Engineer: The target is the B5 domain of the phenylalanine--tRNA ligase beta subunit from Cupriavidus pinatubonensis: PQRRPVSLRLARAERVLGIELSSAVVADVFQRLQLPFTRSQGADGEVFEVTPPSYRFDIEIEEDLIEEVARIYGFERIAA

The starting binder is a nanobody: QVQLVESGGGMVQPGGSLRLSCAASGFTFSDYAMSWVRRAPGKGPEWVSSIFAVGRLPLYADSVKGRFTISRDNAKNTLYLQMNSLKPEDTALYYCAKNSYSPEEGFSDWGQGTQVTVSS

Predicted starting complex, target first:
């Protein structure tokens, strides 16, 4: 594994999407996508540090992670 | 207080197109996801499409995917639905809906709706 981690700030993701996100929901999305991660508390709330597998070259920055959360979570919650 | 005003409905023949608009006021439009929901005669509400606050990542019901396009203009506080290749089963009252910030609470506010009728 040679990928550096990409950070996702929970509060930032909420602002970009315009919906509330719990830590558990985001963790579930990353687990289902097989994206290894750790969690910590930053200055503005919870931060996920995600290490994408090498074949996920489409994940490079925070916005890429927000899009993955939106795709998985938004589809299951809004579409239902 | 939140106000959502839909427009652009009308009568159209099968295969035709319409573009719906929704003018929003009374809240910070750019902070919320927005949706279109429709109610056909004698039926309950059916979710049609949603778009996140950033104006990207649209979602569609399977029944409209490929034919409808949702978009928003956050500078104009306006939500849009471009409806192409319309079918009689698309006949319904179409509502602009403001998503609750908490997704489990569904929609917090609705407009009065704009009628779309697809008939020969």
């Amino acid at each position: 594994p040679q990928r550096r981690p990409v950070s996702l700030r929970l509060a930032r993701a909420e602002r970009v999407l315009g919906i509330e996100l719990s830590s558990a929901v985001v963790a579930d999305v990353f687990q289902r996508l097989q994206l290894p991660f750790t969690r910590s508390q930053g200055a503005d709330g919870e931060v996920f540090e995600v290490t994408p597998p090498s074949y996920r070259f489409d994940i490079e920055i925070e916005e890429d992670l927000i899009e993955e959360v939106a795709r998985i979570y938004g589809f299951e919650r809004i579409a239902a | 207080q939140v106000q959502l005003v839909e427009s652009g409905g009308g009568m159209v023949q099968p295969g035709g197109s319409l573009r719906l608009s929704c003018a929003a006021s009374g809240f910070t439009f750019s902070d919320y996801a927005m949706s279109w929901v429709r109610r056909a005669p004698g039926k309950g509400p059916e979710w049609v499409s949603s778009i996140f606050a950033v104006g990207r990542l649209p979602l569609y019901a399977d029944s409209v995917k490929g034919r409808f396009t949702i978009s928003r203009d956050n500078a104009k506080n306006t939500l849009y639905l471009q409806m192409n290749s319309l079918k009689p089963e698309d006949t319904a009252l179409y509502y602009c809906a403001k998503n609750s910030y908490s997704p489990e609470e569904g929609f917090s506010d609705w407009g009065q709706g704009t009628q779309v009728t697809v008939s020969s």

Where do they meet?

Analyst: Numbering each chain sequentially, the target offers helical residues including V16, L17, E67, A70, Y73, R77 and I78, plus a loop from G18 to E20. None of these binders has been made or assayed, so structures and outcomes alike are predictions.

Engineer: What does Y to P at position 101, in the binder's CDR3, do?

Analyst: Predicted affinity falls sharply. Y101 lies along target G18, I19 and E20, with a backbone hydrogen bond to E20. The proline candidate has no reliable placement, perhaps because proline lacks both the aromatic ring and a backbone NH.

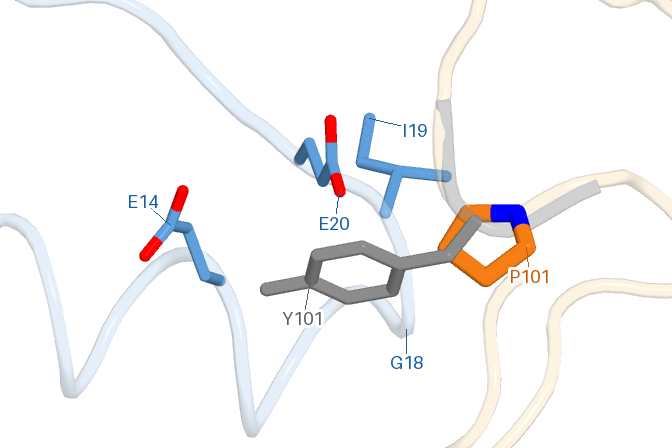
Y to P at position 101, with the old side chain gray, the new one orange and target G18, I19 and E20 blue. Throughout, dashed lines are the polar contacts of just the one model drawn; the text follows the consensus of the predictions, so the two can differ.

Engineer: And P to H at position 103, in the same loop?

Analyst: Computed binding goes far down. Proline rests against target E20 and Y73. Histidine may be too bulky or polar there, though its contacts are uncertain.

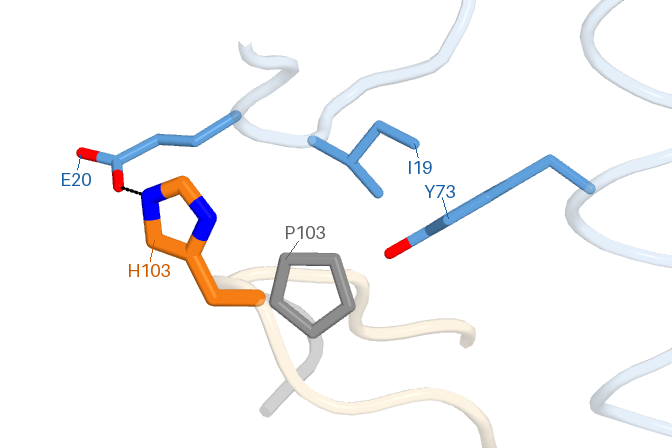
P to H at position 103, beside target I19, E20 and Y73.

Engineer: What about F to R at position 52, in CDR2, with Y to D at position 101?

Analyst: The pair is predicted to be very harmful, leaving no dependable pose. F52 sits against hydrophobic target L17, A70 and I78, where a charge probably fits poorly, and aspartate could repel target E20. Either change could be responsible.

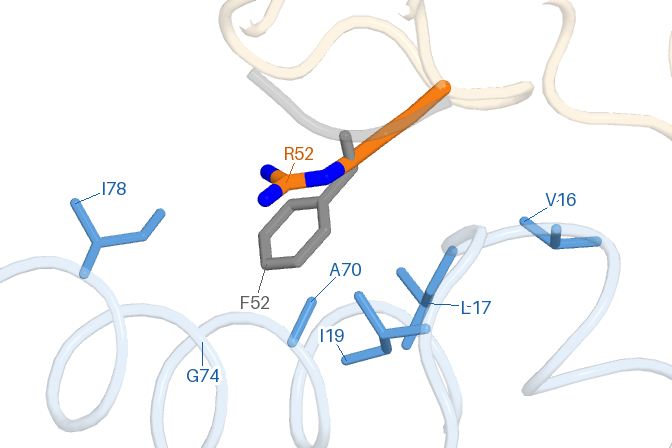
F to R at position 52, among target L17, A70 and I78.

Engineer: Y to V at position 101?

Analyst: Predicted affinity decreases, though less than with proline. The pose is uncertain, but valine keeps a backbone NH while presumably covering less of the target loop than tyrosine.

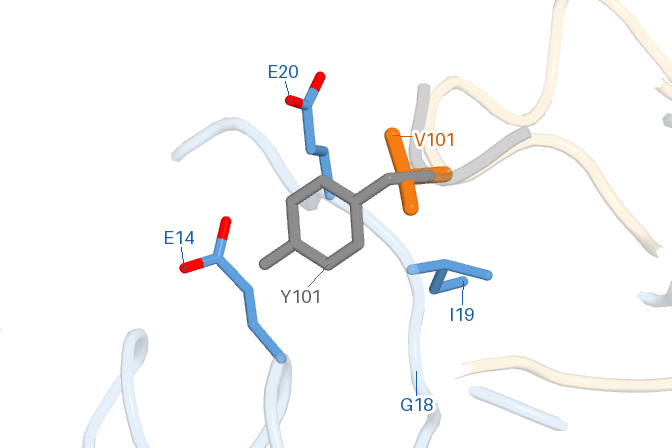
Y to V at position 101, near target G18, I19 and E20.

Engineer: How does A to K at position 53, in CDR2, fare?

Analyst: Predicted affinity falls steeply. A53 shares a backbone hydrogen bond with target L17, an approach that may leave little room for lysine. The new contacts are unresolved.

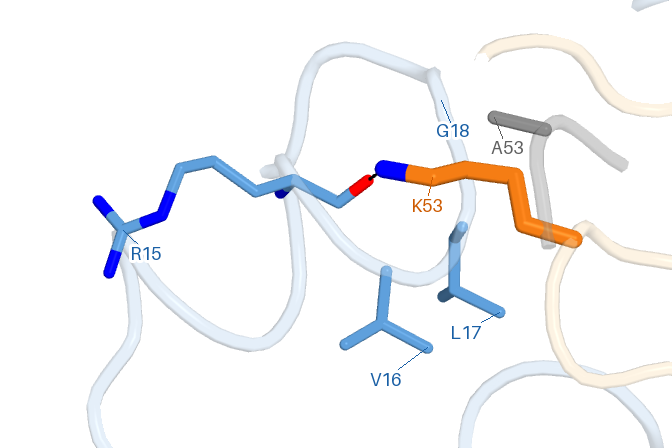
A to K at position 53, near target R15, V16 and L17.

Engineer: And that change together with Y to P at position 101?

Analyst: Computed binding again goes far down, with no trustworthy pose. Both original residues bond to the target's backbone, and each change alone is predicted to be very harmful.

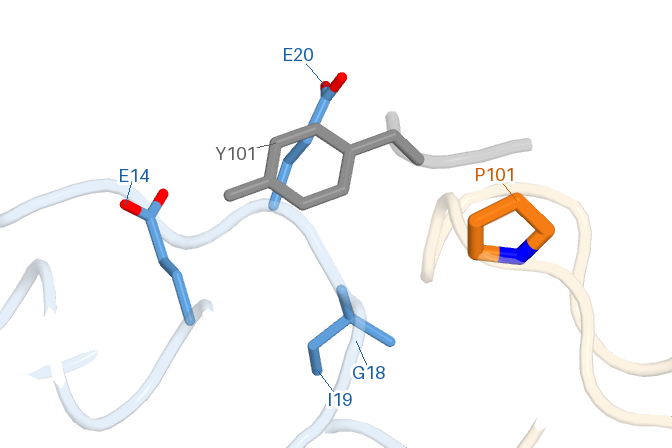
Y to P at position 101, beside target G18, I19 and E20.

Engineer: S to D at position 50, in CDR2?

Analyst: Predicted affinity decreases greatly. The small serine touches target I78. Aspartate cannot be placed reliably, but burying its charge against isoleucine would likely be costly.

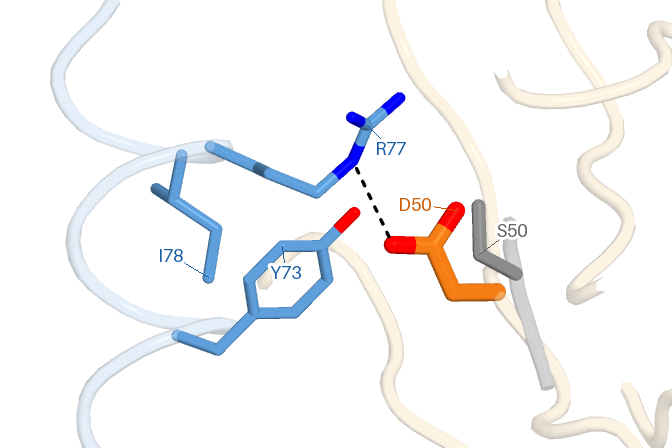
S to D at position 50, near target Y73, R77 and I78.

Engineer: What of F to M at position 52, plus N to G at position 99 in CDR3?

Analyst: Together they are predicted to be very harmful, and the pose is unclear. Methionine may fill the ring's space poorly, while replacing N99, which only grazes target I78, may loosen CDR3. Their effects can't be separated.

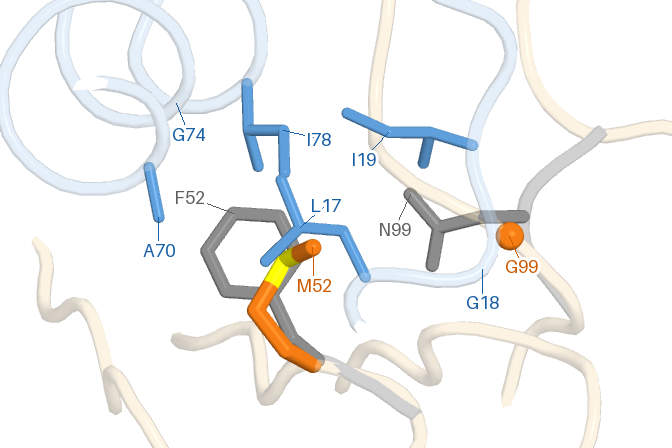
F to M at position 52 and N to G at position 99, overlaid on the earlier pose near target L17, A70 and I78.

Engineer: S to W at position 50?

Analyst: Computed binding goes down sharply, without a credible pose. Tryptophan is probably too large for serine's place against target I78.

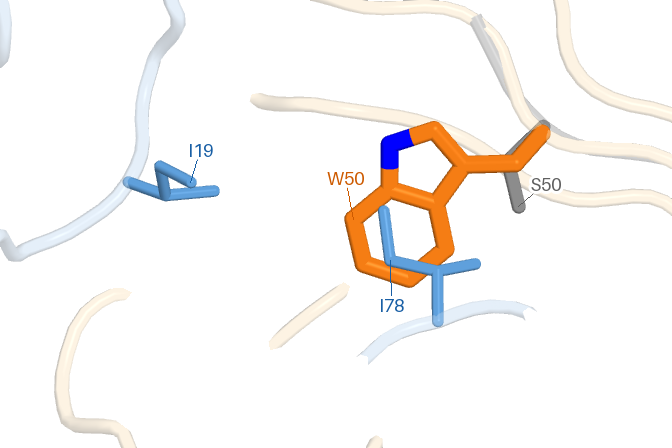
S to W at position 50, overlaid on the earlier pose near target I19 and I78.

Engineer: Suppose F to M at position 52 comes with A to R at position 53.

Analyst: Predicted affinity falls a long way, and the placement is uncertain. Losing the ring on the hydrophobic patch, crowding the backbone bond to target L17, or both could explain it.

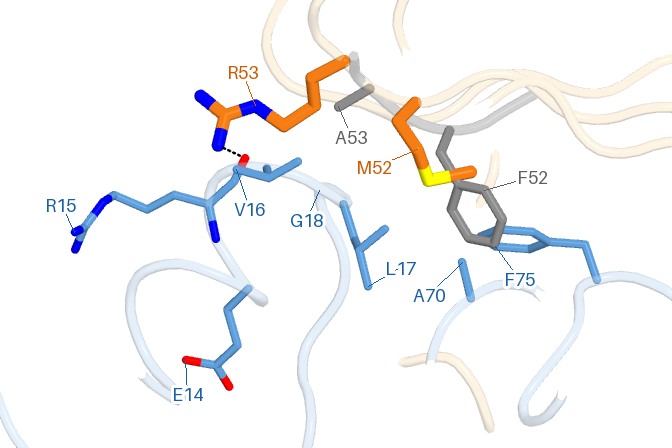
F to M at position 52 and A to R at position 53, near target V16, L17 and A70.

Engineer: How about A to T at position 53 with P to I at position 103?

Analyst: Predicted affinity decreases. Threonine bonds to the backbone of target V16, but the backbone bonds from binder 53 to target L17 and binder V54 to target V16 disappear. Isoleucine touches target Y73 and R77, where proline touches E20 and Y73. The lost bonds may be the cost, though this candidate isolates neither change.

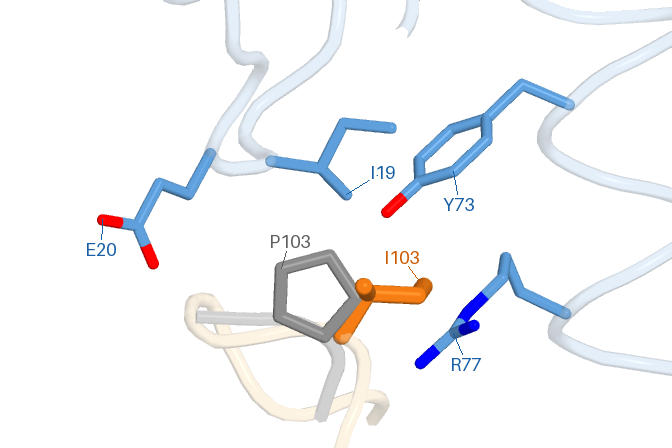
P to I at position 103, near target E20, Y73 and R77.

Engineer: F to L at position 52 alone?

Analyst: It is predicted to be very harmful, with no reliable pose. Leucine is also hydrophobic, so the patch at target L17, A70 and I78 seems to need the ring's size or shape.

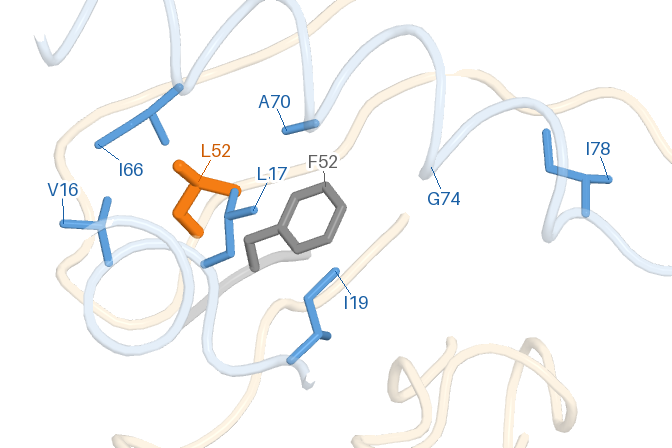
F to L at position 52, among target L17, A70 and I78.

Engineer: A to F at position 53?

Analyst: Computed binding goes far down, leaving the contacts unknown. As with lysine, bulk probably obstructs the backbone's approach to target L17.

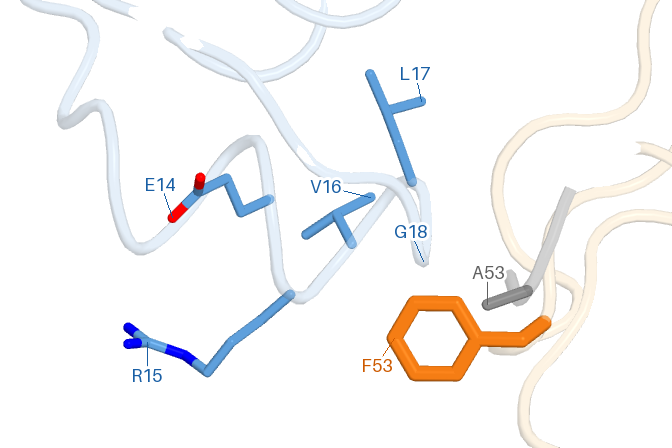
A to F at position 53, near target V16, L17 and G18.

Engineer: What does S to N at position 102, in CDR3, do?

Analyst: Predicted affinity rises, and this candidate replaces the start as the best design so far. Both residues only brush target E20, so the contacts don't explain the gain.

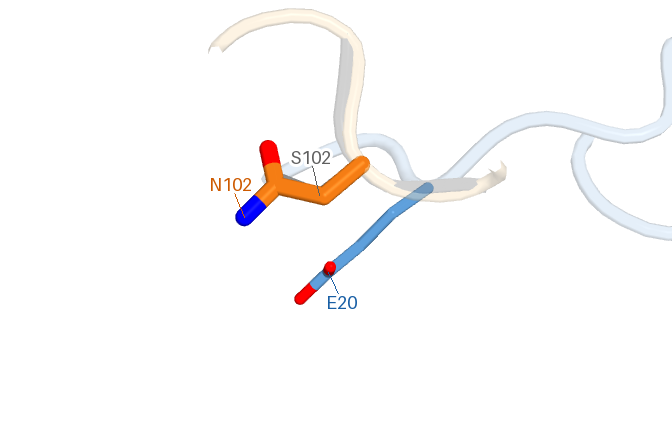
S to N at position 102, beside target E20.

Engineer: Keeping N102, what about P to I at position 103?

Analyst: That is predicted to be helpful, and it is kept. Proline's contacts with target E20 and Y73 give way to I19, Y73, R77 and I78, suggesting fuller hydrophobic packing. Binder W47 also gains target F75, and binder F52 gains target I19. The earlier isoleucine candidate has T53 and lacks N102, and either difference could explain the contrast.

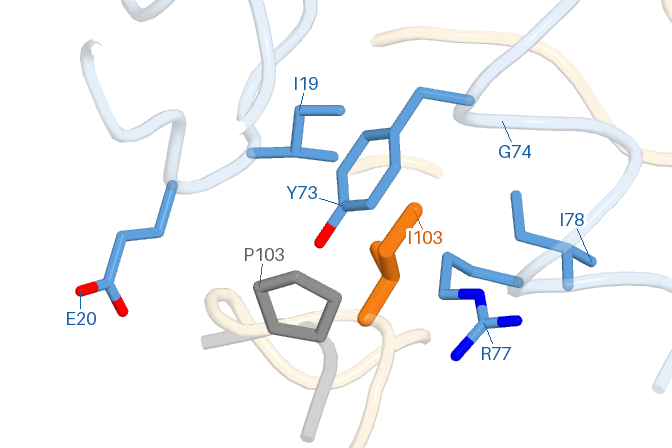
P to I at position 103, among target I19, Y73, R77 and I78.

Engineer: On that design, L to N at position 57 with P to T at position 58, both in CDR2?

Analyst: Predicted affinity increases greatly over the best design so far. Leucine leans on target E67, whereas asparagine hydrogen-bonds to it and touches target L17, plausibly a better match beside an acid. Neither residue at 58 has a lasting target contact, though removing proline may let the loop adjust, so neither change gets sole credit. The gain comes despite binder Y101 losing a hydrogen bond to the backbone of target I19.

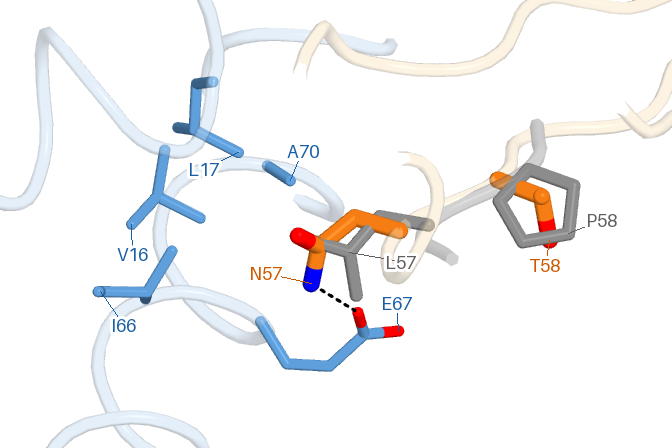
L to N at position 57 and P to T at position 58, near target L17 and E67.

Engineer: Which candidate ranks highest overall?

Analyst: The one carrying N57, T58, N102 and I103, with predicted affinity far above the start: QVQLVESGGGMVQPGGSLRLSCAASGFTFSDYAMSWVRRAPGKGPEWVSSIFAVGRNTLYADSVKGRFTISRDNAKNTLYLQMNSLKPEDTALYYCAKNSYNIEEGFSDWGQGTQVTVSS

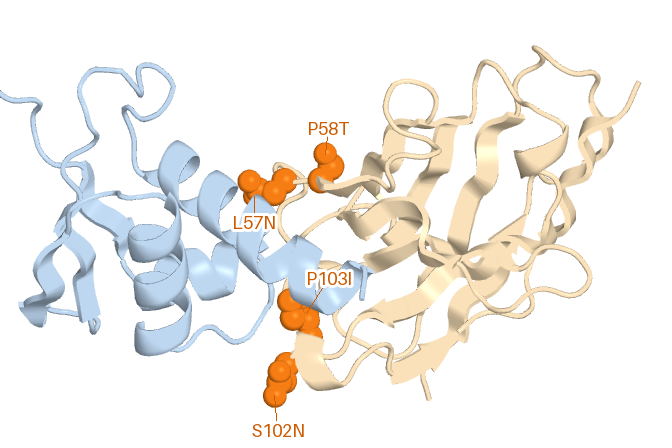
The final complex, with the target pale blue, the binder pale orange and side chains that differ from the start as orange spheres.

Engineer: What does this target want from a binder?

Analyst: The predictions favor hydrophobic cover over target L17, I19, A70, Y73 and I78, supplied by the binder's aromatic F52, branched I103 and framework W47. They favor small residues at binder 50 and 53, tyrosine at 101, and backbone bonds from A53, V54 and Y101 to target L17, V16 and E20, respectively. Polar partners suit the target's acids, with binder R56 forming a salt bridge to E63, and N57, favored together with T58, bonding to E67. Asparagine is preferred to serine at 102 for unclear reasons. The predictions argue against bulk or charge at 50 and 53, losing the ring at 52 or 101, and histidine at 103.